The target is a TfuA-like core domain-containing protein from Archaea, or possibly one domain of it, and the binder is a 94-residue minibinder.

Target sequence: MEKKMKARAVIFTGNSISHEDAKKILRANYQPPVRRFQLEKFVQQGYKVIGIIDGIFFDRAAVGHREILSALNAGVKVVGGASMGALRASELDTHGMVGVGKVYEWYRDGVIESDDEVAVSTNPDTFEPISVPLVNIRETLKAALDTGLVSEKEHNALLDLAINTYYPDRSYLGLTKEGGKKGLIPKEKGKQLLDFCLNSEVDIKRQDAVLVLETVKKLIEEA

Starting binder: GEEEERAIIAQFQRVLRPMKSYIKHFLRYGSEDGDDDKSIEGVAKDPYFQLNLDHLIDTLKEKRRSPIYDILLSLAREFMEEQGLDFEEFKRKI

Modelled complex:
Amino acid sequence: MEKKMKARAVIFTGNSISHEDAKKILRANYQPPVRRFQLEKFVQQGYKVIGIIDGIFFDRAAVGHREILSALNAGVKVVGGASMGALRASELDTHGMVGVGKVYEWYRDGVIESDDEVAVSTNPDTFEPISVPLVNIRETLKAALDTGLVSEKEHNALLDLAINTYYPDRSYLGLTKEGGKKGLIPKEKGKQLLDFCLNSEVDIKRQDAVLVLETVKKLIEEA
Amino acid sequence: GEEEERAIIAQFQRVLRPMKSYIKHFLRYGSEDGDDDKSIEGVAKDPYFQLNLDHLIDTLKEKRRSPIYDILLSLAREFMEEQGLDFEEFKRKI
Repeated sequence: MEKKMKARAVIFTGNSISHEDAKKILRANYQPPVRRFQLEKFVQQGYKVIGIIDGIFFDRAAVGHREILSALNAGVKVVGGASMGALRASELDTHGMVGVGKVYEWYRDGVIESDDEVAVSTNPDTFEPISVPLVNIRETLKAALDTGLVSEKEHNALLDLAINTYYPDRSYLGLTKEGGKKGLIPKEKGKQLLDFCLNSEVDIKRQDAVLVLETVKKLIEEA
Repeated sequence: GEEEERAIIAQFQRVLRPMKSYIKHFLRYGSEDGDDDKSIEGVAKDPYFQLNLDHLIDTLKEKRRSPIYDILLSLAREFMEEQGLDFEEFKRKI
């Protein structure tokens, strides 16, 4: 009788992909970015799959390594990507956590190391991002280079500026304005680059979040 | 072969990388148990940390007669000494 009912899944997300958009891809229980001690109740309620996309960074409340291990040891499939999920999967994939996406691969392979790469500030009520994650800035500036909008020198200088900007202050507006002010790009190019970044952003966190949802969907269907 | 040996060394280092990160997190925010332990001695007893140490020990046991044994042991020694962990205790488990 349960053959038409999916195995139950819970997805923790907010800033990498909204609940509204995520529901278009996968029916699941959607929760805000994950915090420490939130996983056990879903394990005890019989959830078979946990998807971790977003979570709390730089805080004692960050989801714990041992609580994810406990879920895995209870036979729960845990899939991570995009943000907190990518970082934890890179730390726990050797213990059975499933990591997906480019951000996970970059952490796994040591291409990126800092939590700062994926961290964003968010609206506390909606969880919508206020700042732009460094991984998105990296990919978007690469796209600007590939299309010829910036030279390699301009790309490298702008990227260095972004890296050295405190993560809640990262924005395409700030990056292009400061880049022009510091002479890293011609001032007349600033508006063109800003328009490119806003209209042609490579949103790698969102792309990876979609992969998490698709992976969970597949796991539910195979169960 | 040499390719297989390089992959084993790389995997060993990939276990060490998150262990370093975990130590920094633990020293700053403490145990997941909430007992306010923020010491390296507390890290050494932590179940996640111990699971990763066991992984390293198993690899070293498996490769005891391999040409890469000394390389792997050196990586573990360097890691433990850098972090203030007891390498001789670790070595005795191999």

The site on the target combines helical residues (H65, R66, E67, L69, R88, S90 to L92, R108 and D109) with loops around R36, F58 to G64, D93 to H95, and G110. All structures and outcomes here are computed, with no binding measurement behind them. Each trial makes substitutions in the template, meaning the best design so far.

Trial 1, Y29W/D46N, is predicted to be strongly deleterious. In the template, Y29 on helix 1 lies against target F58, D59 and R60, while loop residue D46 forms a salt bridge with target R66. The variant cannot be placed reliably. The larger ring may fit poorly, or the lost charge may matter; the trial does not separate them.

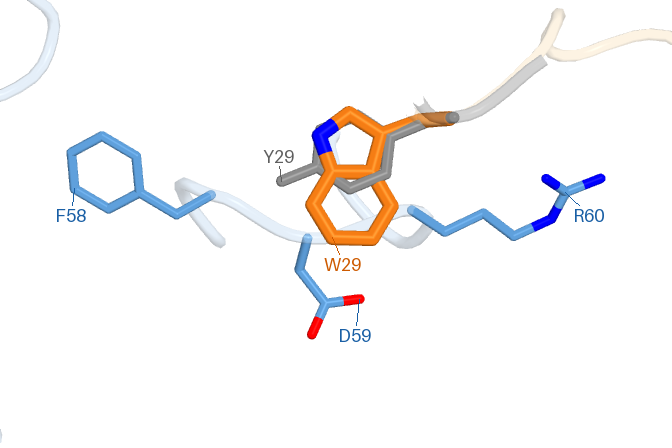
Y29W overlaid on the template's pose beside target F58, D59 and R60, with the old side chain gray, the new one orange and target residues blue. Only one of the repeated predictions is pictured each time, with dashes for its possible hydrogen bonds; the description keeps to bonds found in a majority of the models.

Trial 2, P47D/Y48T, comes out far behind in the prediction. On binder helix 3, P47 rests on target R66, and Y48 contacts target H65, L69 and L92 while hydrogen bonding to the E91 backbone. No dependable pose emerges for the variant. Threonine is probably too short to replace tyrosine, although removing the proline may also contribute.

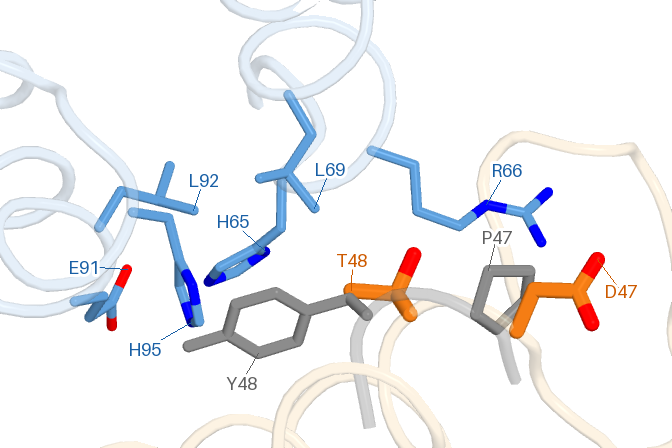
P47D/Y48T overlaid on the template's pose, with target H65, R66, L69, E91 and L92.

In trial 3, D46L/Y48F is far inferior by the score. Phenylalanine keeps the ring but lacks the hydroxyl for bonding to the target E91 backbone, and leucine cannot pair with target R66. Either polar loss could be responsible, but the variant's placement is too uncertain to tell.

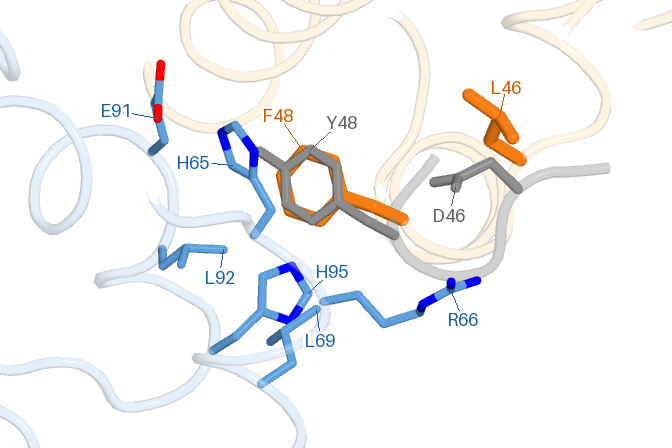
D46L/Y48F with target H65, R66, L69, E91 and L92.

Trial 4, S31T/E32D/D33E, is predicted to destabilize the complex. In this binder loop, E32 hydrogen bonds to the backbone of target H65, R66 and E67; the shorter D32 reaches only the latter two. E33 keeps the salt bridge to target R66 and T31 gains a backbone hydrogen bond to target R36, while binder Y29 loses its own to R60. Reduced reach at position 32 is one plausible cause.

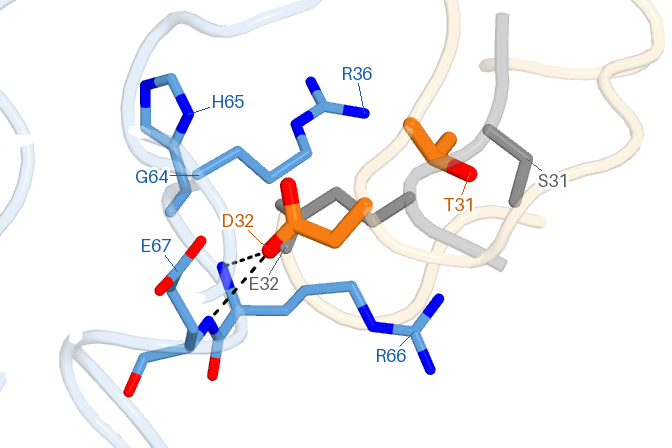
S31T and E32D with target R36 and G64 to E67.

Trial 5, R17L/L51R, is predicted to be severely damaging. Binder R17 on helix 1 hydrogen bonds to the target R108 backbone, and L51 on helix 3 sits against target L69 and H95. The variant has no trustworthy pose, but it removes a hydrogen bond donor and puts a charge into a largely nonpolar contact, either of which could hurt.

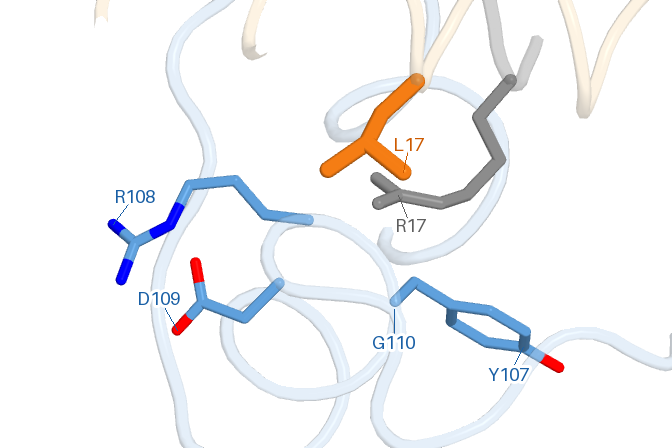
R17L beside target Y107 to G110.

With R14Q alone, trial 6 comes out behind in the prediction. R14 on binder helix 1 touches target R108 despite their shared positive charge. Glutamine removes that repulsion but only grazes R108 and D109. Binder Y29 also stops packing against target R60, and gains elsewhere, including a salt bridge from binder E32 to target R66, apparently do not compensate.

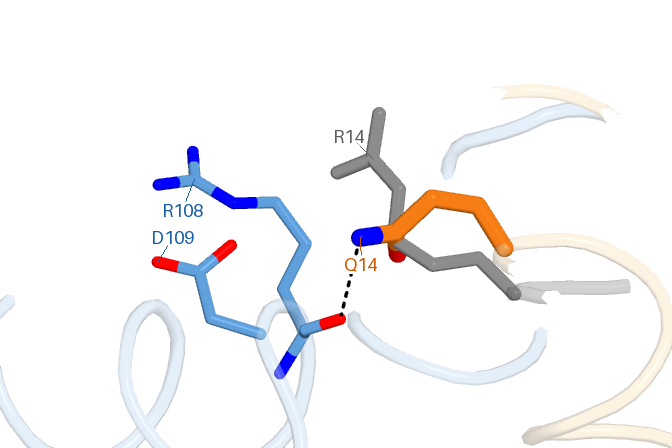
R14Q beside target R108 and D109.

Trial 7, Y22L/H55Q, is inferior by the score. Y22 on binder helix 1 leans on target H65, which leucine hardly reaches. Position 55 on helix 3 stays at the fringe of target T94 and H95 with either residue. Lost aromatic packing is the likelier explanation, though it is not isolated.

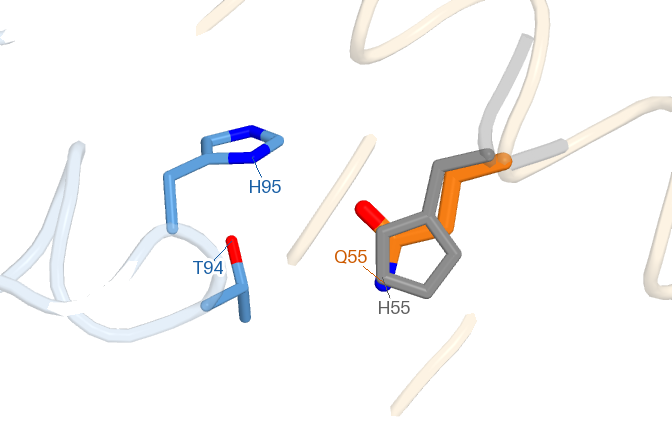
H55Q near target T94 and H95.

Trial 8, H25E/F26Y, is predicted to be beneficial. On binder helix 1, position 25 trades a hydrogen bond with target R36 for a salt bridge with R88, while coming near the acidic E91. Position 26 has no lasting target contact before or after. The new charge pair plausibly outweighs the repulsion, and both substitutions enter the template.

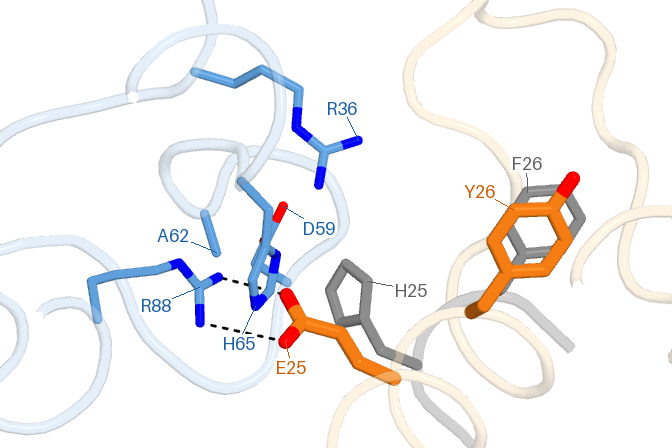
H25E/F26Y with target R36, D59, H65 and R88.

Trial 9, P18A/K38R/M80F, comes out ahead in the prediction. A18 touches target E91 as the proline did, and nearby binder S21 now hydrogen bonds to E91. Loop residue 38 remains a positive charge near target R60, and position 80 on helix 4 makes no steady target contact. Removing a proline may let helix 1 settle more favorably, but the effects are not separated. All three are carried forward.

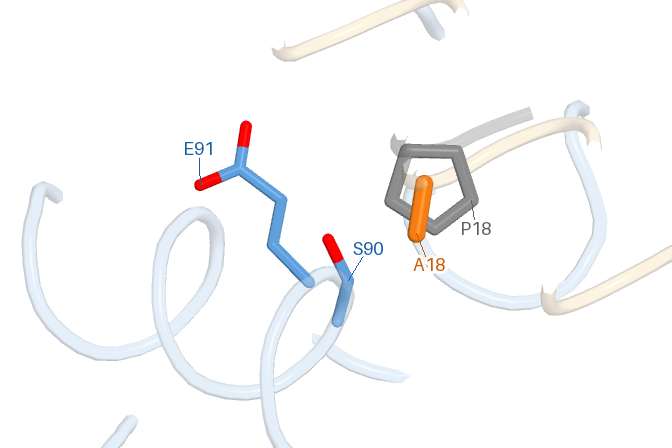
P18A beside target S90 and E91.

In trial 10, R14Q/Y29F is superior by the score. Q14 keeps the contact with target R108 and adds hydrogen bonds to D93 and the S90 backbone. F29 spreads over target F58, D59 and R60, where the template's tyrosine packs only against F58. Binder Q11 also meets target T94, and binder E25 pairs with R36. Both substitutions are kept. Since R14Q alone falls behind in trial 6, its value may depend on the surrounding substitutions, or F29 may supply the gain.

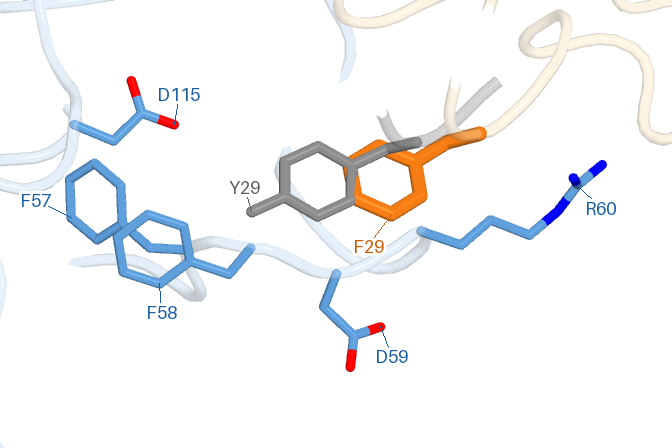
Y29F with target F57 to R60 and D115.

Trial 11, R17K/G34L/L51V, is predicted to destabilize the complex greatly. Lysine bonds to the backbone of target D109 instead of R108 and leaves G110. The smaller V51 retains target H95 but loses L69, and the salt bridge from binder D46 to target R66 disappears. New contacts, including loop residue L34 against target R60, seem unable to offset these losses.

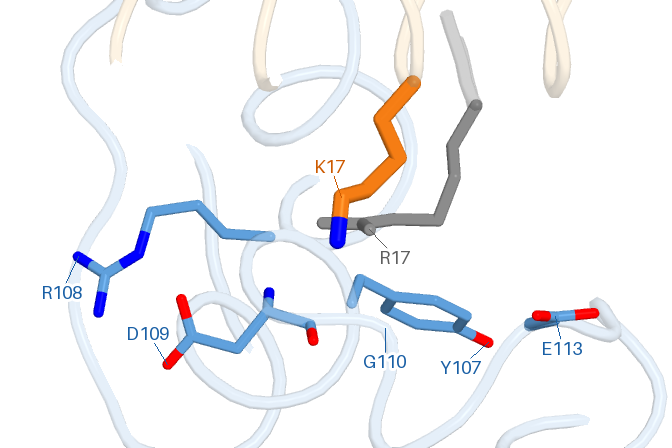
R17K with target Y107 to G110 and E113.

Trial 12, E32N, is predicted to be deleterious. Asparagine gives up the hydrogen bonds to the backbone of target H65, R66 and E67 and lies against R36 instead. A carboxylate suits the exposed backbone amides at the start of a helix, so this result and trial 4 suggest that both the charge and the length of glutamate matter.

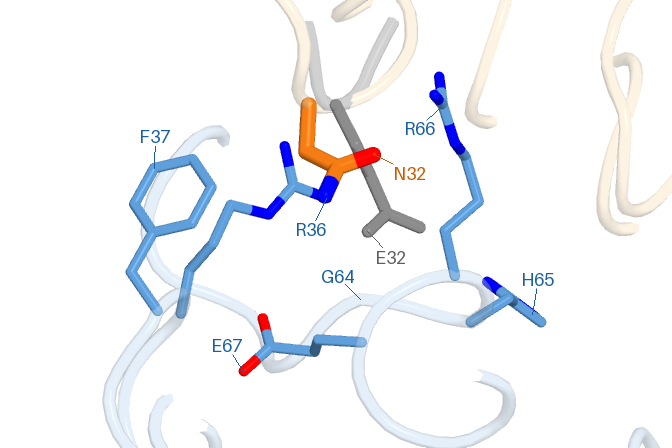
E32N with target R36, F37 and G64 to E67.

Trial 13, S21N, is predicted to stabilize the complex. Both residues hydrogen bond from helix 1 to target E91. Elsewhere, binder R17 gains contact with target E113, while binder E25 loses its salt bridge to R36 and again approaches E91. These mixed changes do not clearly explain the gain. N21 joins the template.

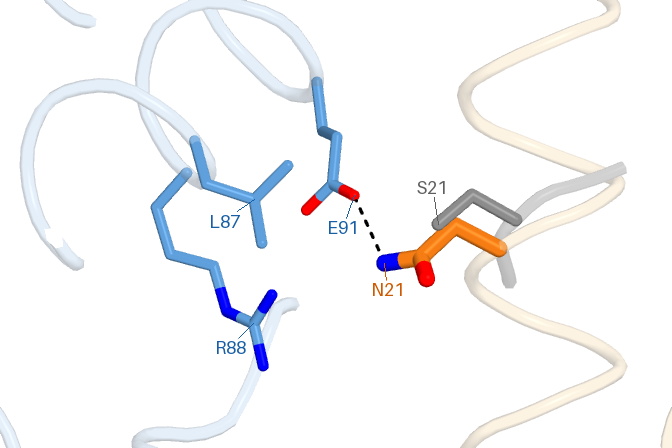
S21N beside target L87, R88 and E91.

Trial 14, V15A/R17W, falls far behind in the prediction. Binder V15 only brushes target T94, whereas R17 engages the target R108 backbone, G110 and E113. The variant's binding mode is unresolved. Replacing the flexible arginine with a bulky ring is the more likely cause, although A15 may contribute.

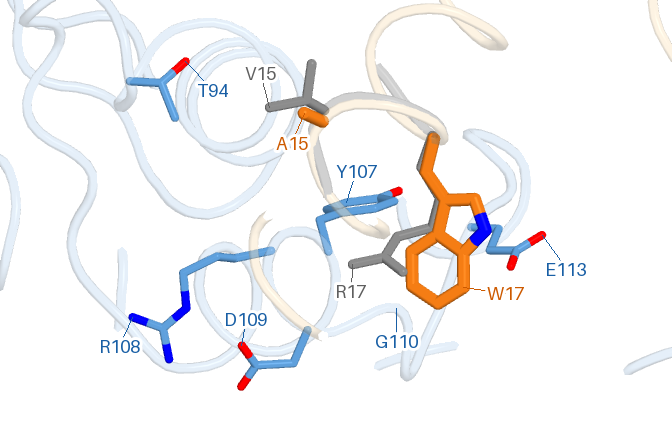
V15A/R17W overlaid on the template's pose, with target T94, R108, G110 and E113.

In trial 15, R17Y/Y22F is predicted to be highly damaging. Y17 still touches target G110 but bonds to the backbone of I112 instead of R108, and no longer rests on E113. F22 preserves the contact with target H65. Binder Q11, R28 and F29 also lose contacts, which suggests that helix 1 sits less well.

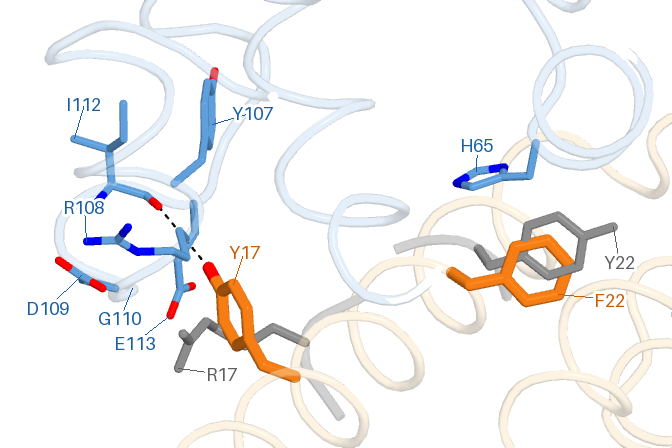
R17Y/Y22F with target H65, R108, G110, I112 and E113.

Trial 16, Q14R/Y22F/F29Y, is inferior by the score. R14 gains a salt bridge to target D109, but forfeits the hydrogen bonds to S90 and D93 and puts positive charge beside R108. F22 stays on target H65 and Y29 covers F58 to R60, while binder N21 loses its bond to E91. The lost hydrogen bonds may explain the result, though no substitution is isolated.

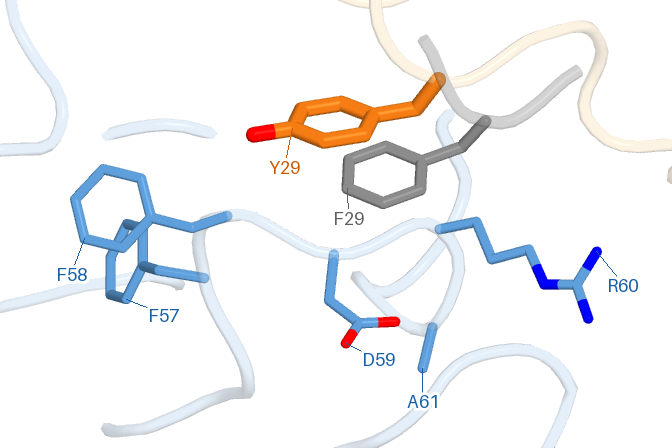
F29Y with target F57 to A61.

The best design overall is that of trial 13, which carries R14Q/P18A/S21N/H25E/F26Y/Y29F/K38R/M80F. It is far superior to the start by the score, and its interface is predicted with confidence.

Final binder: GEEEERAIIAQFQQVLRAMKNYIKEYLRFGSEDGDDDRSIEGVAKDPYFQLNLDHLIDTLKEKRRSPIYDILLSLAREFFEEQGLDFEEFKRKI

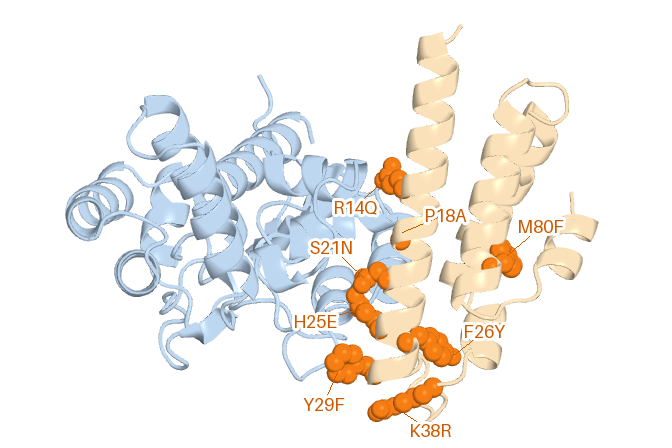
The final complex, with the target pale blue, the binder pale orange and side chains that differ from the start as orange spheres.

The predictions favor a binder that holds this target with helix 1, the following loop and helix 3. On helix 1, they favor arginine at 17 against the target R108 backbone, asparagine at 21 for E91, glutamate at 25 for R88, and aromatic rings at 22 for H65 and at 29 for the loop around R60. Glutamine at 14, alanine at 18, glutamate at 25 and phenylalanine at 29 are supported only in combination with other substitutions. In the binder's loop, glutamate at 32 suits the backbone of target H65 to E67, with D33 and D46 pairing with R66. On helix 3, P47, Y48 and L51 cover the target surface around R66, L69, L92 and H95.

The predictions disfavor variants that replace binder R17, shorten or neutralize E32, remove the charge at 46, alter Y48 or L51, or put tryptophan at 29. Of these changes, only E32N is tested alone, so the other cautions are inferences from combined substitutions.